Client: The target is a DUF2787 domain-containing protein: MNLFNAPINSPLLTCITPLLKDIAPQVYKAKVTLVHRPYLSAGLGPHPVDIELMRVLGKEWFINRIQTFNKESPSNNTLHANLNFDFLHNQFHQPDLGHVELNHPSIQELYHSWQDSLLKQIHQGLYDHTTLSIVEVWSSFPFSTVQ

The starting minibinder is: LPRRRRPGERYTDEEIEEVIEEKRRRPREGRNSPITREMALVVRFLRRNGVDLDDVLDDLLDWLEAQ

Predicted starting complex, target first:
Amino acid sequence: MNLFNAPINSPLLTCITPLLKDIAPQVYKAKVTLVHRPYLSAGLGPHPVDIELMRVLGKEWFINRIQTFNKESPSNNTLHANLNFDFLHNQFHQPDLGHVELNHPSIQELYHSWQDSLLKQIHQGLYDHTTLSIVEVWSSFPFSTVQ
Amino acid sequence: LPRRRRPGERYTDEEIEEVIEEKRRRPREGRNSPITREMALVVRFLRRNGVDLDDVLDDLLDWLEAQ
């Protein structure tokens, strides 16, 4: 079954879209990076998360893809990709598991559990460093709008 | 693939899929950037998830065809 509320009208989307409010209209892809700095320095607490968002002109943002990261070890500052939720392509990836369709029931359960944990961590203020990156803009006027 | 739009007519899922598949199969050099293929997939994705695109769909499909 389809992901209920995961990429569209979700609590996570509601939580992060205020960060996007001043982005220029021609931007159609952006990325929010959430970091808990004690994880980077000491390997403690929540892992870094990249949340990629897209929109079509005149419509609201939706979550396109989520990537989490792990440290290789507590003493190593290198980050490796871990969970990947690719909603646009209906793909989930994790290094030990490989690729699985995102609509698989077990992956759906994983995502909802993961999202609930992330929301709790955000509300607790654990992500003490947040960045917004502009990823892609329209290179021309993609609609018959004159402004 | 021919466009099927008529005044006041809504696109069917099959008509939208025809445009999407045409763009996936035959990207045009110099004008057919990764954004063009990605937007075709976005249209499909949003419609599958119940987002009403009817107010912008003609412009989106026209833009896709022009790429």

Consultant: All structures and binding effects here are computed predictions, not measurements.

Client: What do the binder mutations P34->R and E38->D do to the strength of the complex?

Consultant: They strengthen it greatly in the prediction, making this mutant the incumbent. On binder helix 2, P34 has no lasting contact, whereas R34 forms a salt bridge with target E136. The shorter D38 keeps the contacts with target K29 and M54 and adds a hydrogen bond to target Y28. Binder R31 also engages target E136 and V137. Better polar pairing probably helps, though neither mutation can take sole credit.

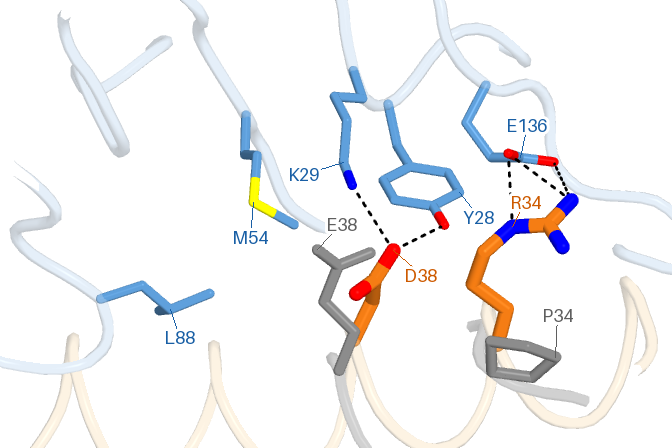
P34->R and E38->D, with old side chains gray, new ones orange, and target Y28, K29, M54 and E136 blue. Here and below, any dashes link polar atoms that lie close in one sampled model; the description keeps to bonds found in a majority of the models.

Client: Would R34->K and D38->S disrupt binding to the target?

Consultant: Yes, predicted binding is badly disrupted, so the incumbent stays. K34 lets go of target E136, as does binder R31, and S38 loses target Y28, K29 and M54. A small, uncharged serine seems a poor substitute for aspartate beside a lysine.

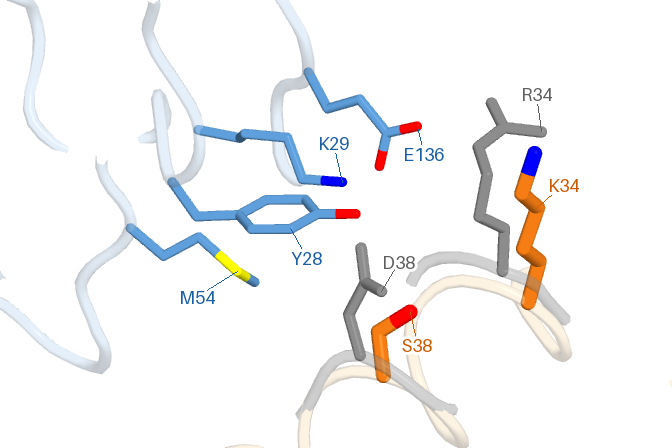
R34->K and D38->S with target Y28, K29, M54 and E136.

Client: Would R31->E and L60->M strengthen how the binder grips the target?

Consultant: No, the modelled grip is far weaker, and both are dropped. R31 pairs with target E136 and bonds to the backbone of target V137, while E31 only grazes target S139 and may be repelled by that nearby acid. On helix 3, M60 keeps target V56 but loses leucine's contacts with target L57 and F143. Either loss could matter.

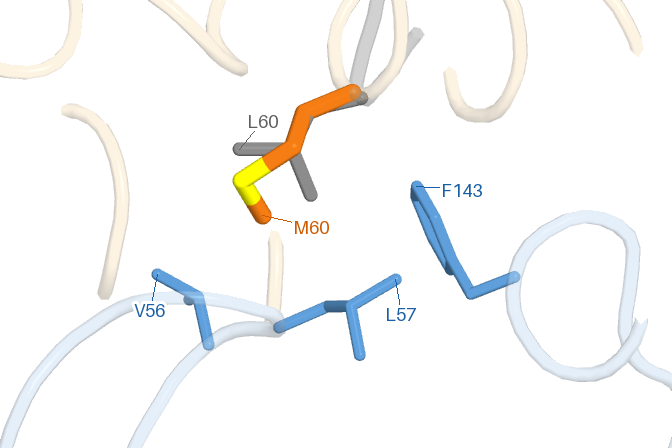
L60->M with target V56, L57 and F143.

Client: Is binding better after K23->L and D59->I, or not?

Consultant: Better, yes, by prediction, and both carry forward. D59 only brushes target F143 and T145, whereas I59 settles against target V56, L57 and K59, a plausible home for a hydrophobic side chain. Position 23, on helix 1, has no stable target contact either way. Elsewhere, binder N32 and R48 gain hydrogen bonds, while binder R31 loses its bonds to target E136 and V137.

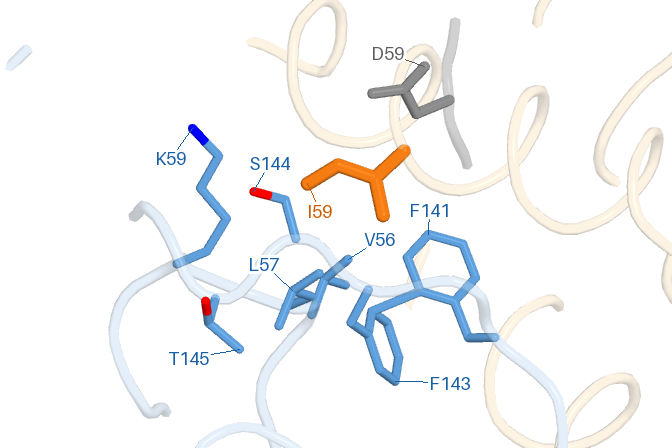
D59->I with target V56, L57, K59, F143 and T145.

Client: Rate T36->G, L41->D and D55->E: do they help, hurt, or stay neutral?

Consultant: They help predicted binding, giving a new incumbent. L41 rests against target L88 and H89; D41 still touches the leucine and now hydrogen-bonds to the histidine. E55 preserves the salt bridge to target K59, position 36 stays off the interface, and binder F45 picks up target P7. The new hydrogen bond may contribute, but its effect is not isolated.

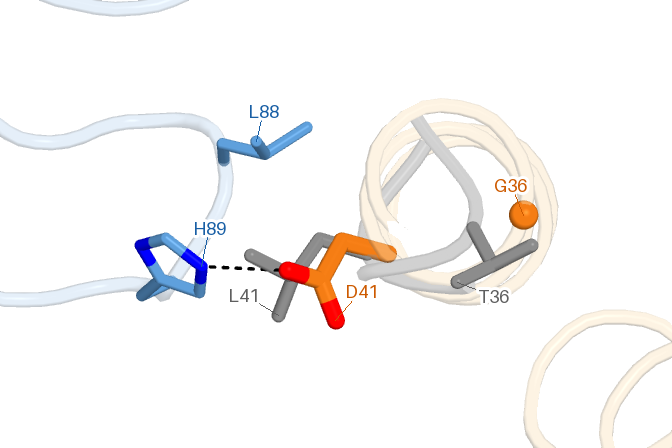
T36->G and L41->D with target L88 and H89.

Client: Is this a worse binder than the incumbent after R48->T, I59->D and A66->H?

Consultant: No, it is expected to bind about the same, and the incumbent stands. T48 gives up hydrogen bonds to the backbone of target F87 and L88. D59 keeps target L57 and takes over the salt bridge to target K59 from binder E55. H66 reaches target F141, which alanine does not. These changes may offset each other, or each matter little.

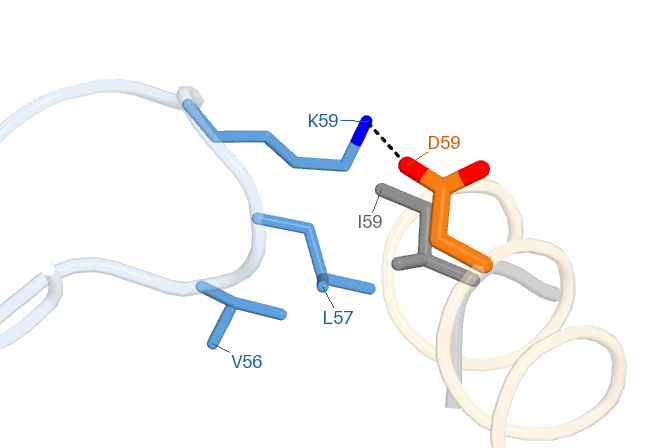
I59->D with target V56, L57 and K59.

Client: What do V42->I and N49->R do to the complex?

Consultant: They weaken it in the model and are not kept. I42 adds target V56 to valine's contacts with target M54 and F62. R49 retains target I8 and bonds to the backbone of target F4. However, binder R48 loses its bond to target F87, and binder I59 leaves target K59. Perhaps the larger side chains disturb the surrounding fit.

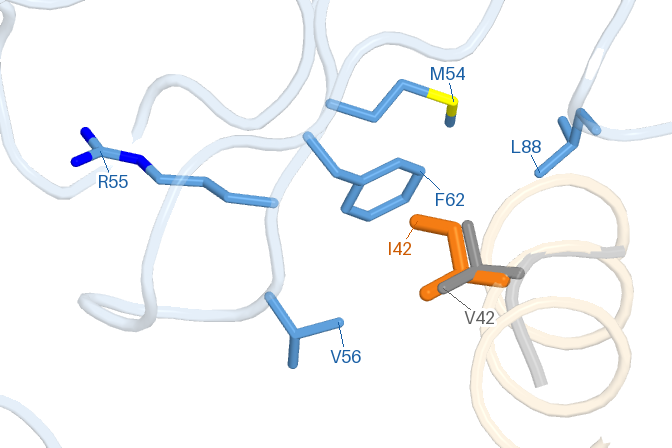
V42->I with target M54, V56 and F62.

Client: Would F45->Q, V51->F and I59->W disrupt binding?

Consultant: Yes, computed binding suffers, so the incumbent remains. F45 lies among target P7, I8, F62, F87 and L88. Polar Q45 keeps only the packing against target L88, plus a backbone bond to target F87, probably leaving this hydrophobic patch poorly filled. In the binder's loop, F51 trades a faint touch on target I8 for target F4, while W59 holds only target L57.

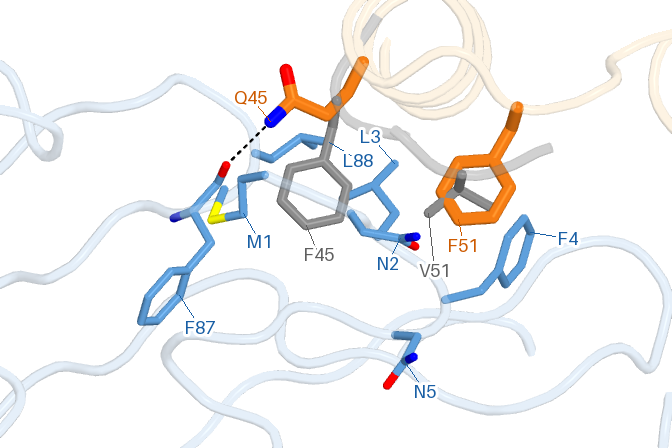
F45->Q and V51->F with target L3, F4, F87 and L88.

Client: Would R31->K and I59->D tighten the grip?

Consultant: No, predicted binding stays roughly where it is, and neither is adopted. K31 leans on target S139 just as arginine does. D59 again exchanges some packing for a salt bridge to target K59, displacing binder E55 from that pairing. In this background, position 59 apparently accepts either a hydrophobic or an acidic side chain.

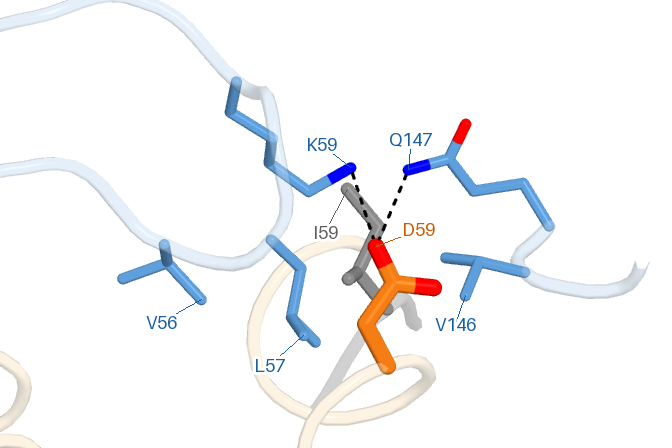
I59->D with target V56, L57 and K59.

Client: Is binding better after R34->Q, M39->Q and R48->I, or not?

Consultant: It is predicted to be worse, so the mutant is set aside. Q34 loses the salt bridge to target E136, and binder D38 now sits close to that like charge. Q39 keeps target W138 but swaps target Y28 for target V56 and a backbone bond to target R55. I48 loses arginine's backbone bonds, though so does the tolerated T48, which points more toward positions 34 and 39.

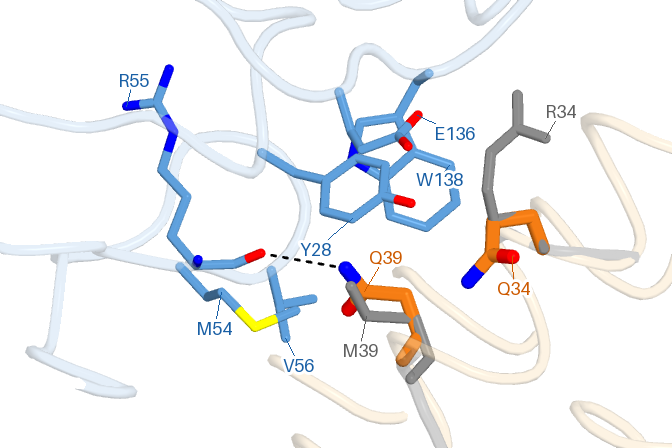
R34->Q and M39->Q with target Y28, R55, V56, E136 and W138.

Client: How do D38->H and F45->I rate: helpful, harmful, or neutral?

Consultant: Very harmful to modelled binding, and neither carries forward. H38 still bonds to target Y28 but lacks the salt bridge to target K29. I45 retains only target F62 and L88, and binder D41 loses its bond to target H89. Both the missing charge and the missing ring are plausible causes.

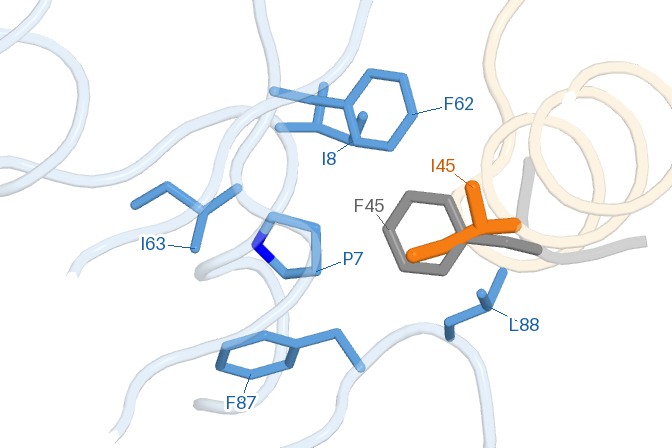
F45->I with target P7, I8, F62, F87 and L88.

Client: Does the mutant with R31->K and R48->K bind worse than the incumbent?

Consultant: No, it is predicted to bind about the same, leaving the incumbent in place. K31 keeps target S139 and adds target V137. K48 abandons the backbone of target F87 and L88 and merely skims target N90, again suggesting that those hydrogen bonds are dispensable.

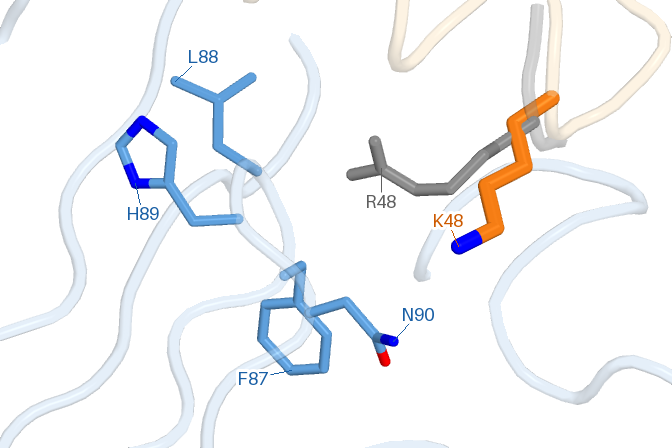
R48->K with target F87, L88, H89 and N90.

Client: What do F45->Y and V56->Y do to the strength of the complex?

Consultant: Nothing notable in the prediction, so they are not taken up. Y45 loses target P7 and I8 but stays against target F62, F87 and L88, where another aromatic ring seems to serve. Binder Y56 keeps the contact with target V56 and adds target K59.

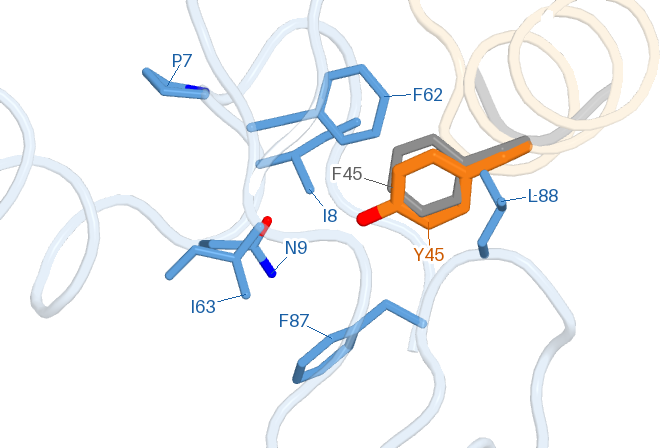
F45->Y with target P7, I8, F62, F87 and L88.

Client: Would R34->K and N49->Q disrupt binding?

Consultant: No, computed binding looks undisturbed, and the incumbent holds. K34 touches target E136 without the salt bridge and approaches the like-charged target K29. Q49 only brushes target F4 and I8, where asparagine rests on the latter. Since lysine is tolerated here, D38->S becomes the likelier cause of the earlier large loss, although the backgrounds differ.

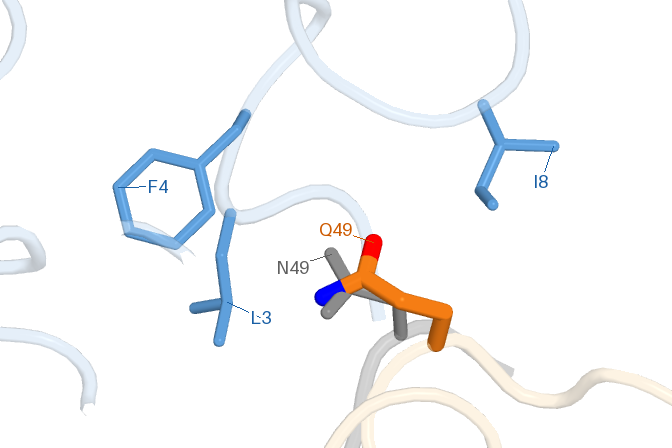
N49->Q with target L3, F4 and I8.

Client: Would F45->I and W63->E strengthen the binder's grip?

Consultant: No, the expected grip is much weaker, and both are discarded. I45 touches most of phenylalanine's partners, missing target I8. On helix 3, E63 still meets target W138 and adds a hydrogen bond to it, while binder D41 loses its bond to target H89. The contacts hardly explain so large a drop; broad aromatic surfaces may matter more than simply touching.

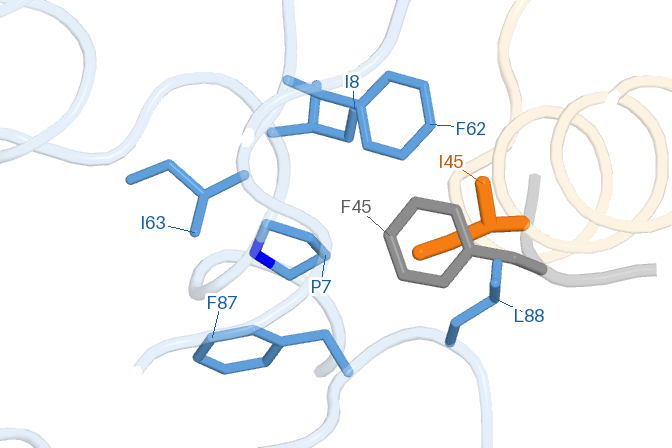
F45->I with target P7, I8, F62, F87 and L88.

Client: Is binding better after N32->D and D41->S, or not?

Consultant: Not better; predicted binding is essentially unchanged, and the incumbent stays. D32 preserves the hydrogen bond to target S139. Like aspartate, S41 lies against target L88 and bonds to target H89, suggesting that this position needs no negative charge.

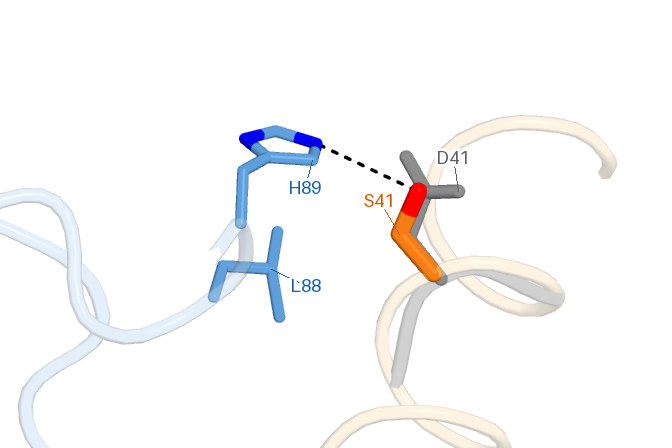
D41->S with target L88 and H89.

Client: Rate R34->D and D38->E: do they help, hurt, or stay neutral?

Consultant: They hurt predicted binding and are not kept. D34 loses the salt bridge to target E136 and may be repelled by it. E38 retains aspartate's contacts with target Y28, K29 and M54, so the charge reversal is the more visible suspect, though glutamate's extra length could also count.

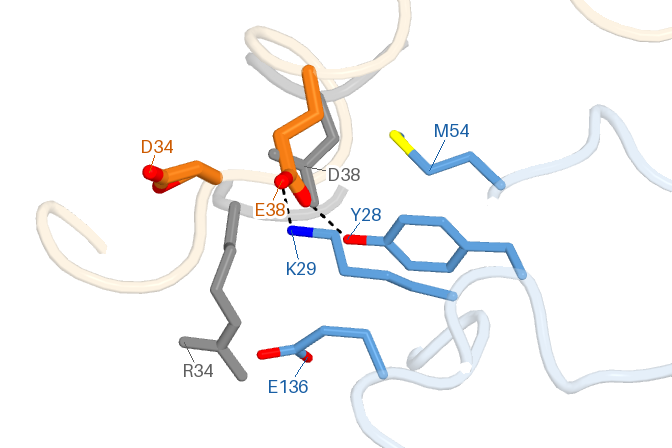
R34->D and D38->E with target Y28, K29, M54 and E136.

Client: Which design is best overall?

Consultant: The incumbent carrying K23->L, P34->R, T36->G, E38->D, L41->D, D55->E and D59->I. It is predicted to bind far better than the starting design, with a confidently modelled interface.

Its sequence is: LPRRRRPGERYTDEEIEEVIEELRRRPREGRNSRIGRDMADVVRFLRRNGVDLDEVLDILLDWLEAQ

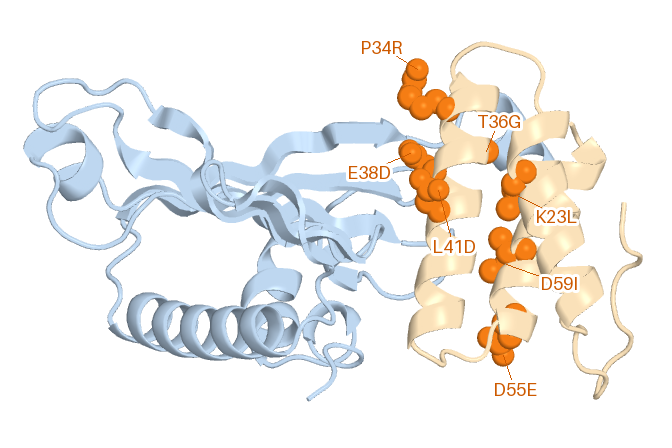
The whole final complex, with the target pale blue, the binder pale orange, and side chains that differ from the start as orange spheres.

Client: What does this target want from a binder?

Consultant: The predictions favor an interface carried by binder helix 2 and supported by helix 3. Because the mutations come in groups, each position's preference is an inference.

On the polar side, they favor aspartate at binder 38 for target Y28 and K29, a positive side chain at binder 34 near target E136, and a small hydrogen-bonding one, aspartate or serine, at binder 41 for target H89.

For packing, they favor phenylalanine or tyrosine at binder 45 against target F62, F87 and L88. The best design also keeps binder I35, M39 and W63 around target W138, binder V42 against target M54 and F62, and binder L60 on target V56. An acid at binder 55 or 59 can pair with target K59, while binder positions 32, 48 and 56 allow some variation.

Within the binder, the predictions argue against acids at 31 or 34, removing the charge at 34 or 38, and giving up the aromatic ring at 45. More tentatively, they discourage glutamine at 39, enlarging 42 and 49 together, methionine at 60 and glutamate at 63.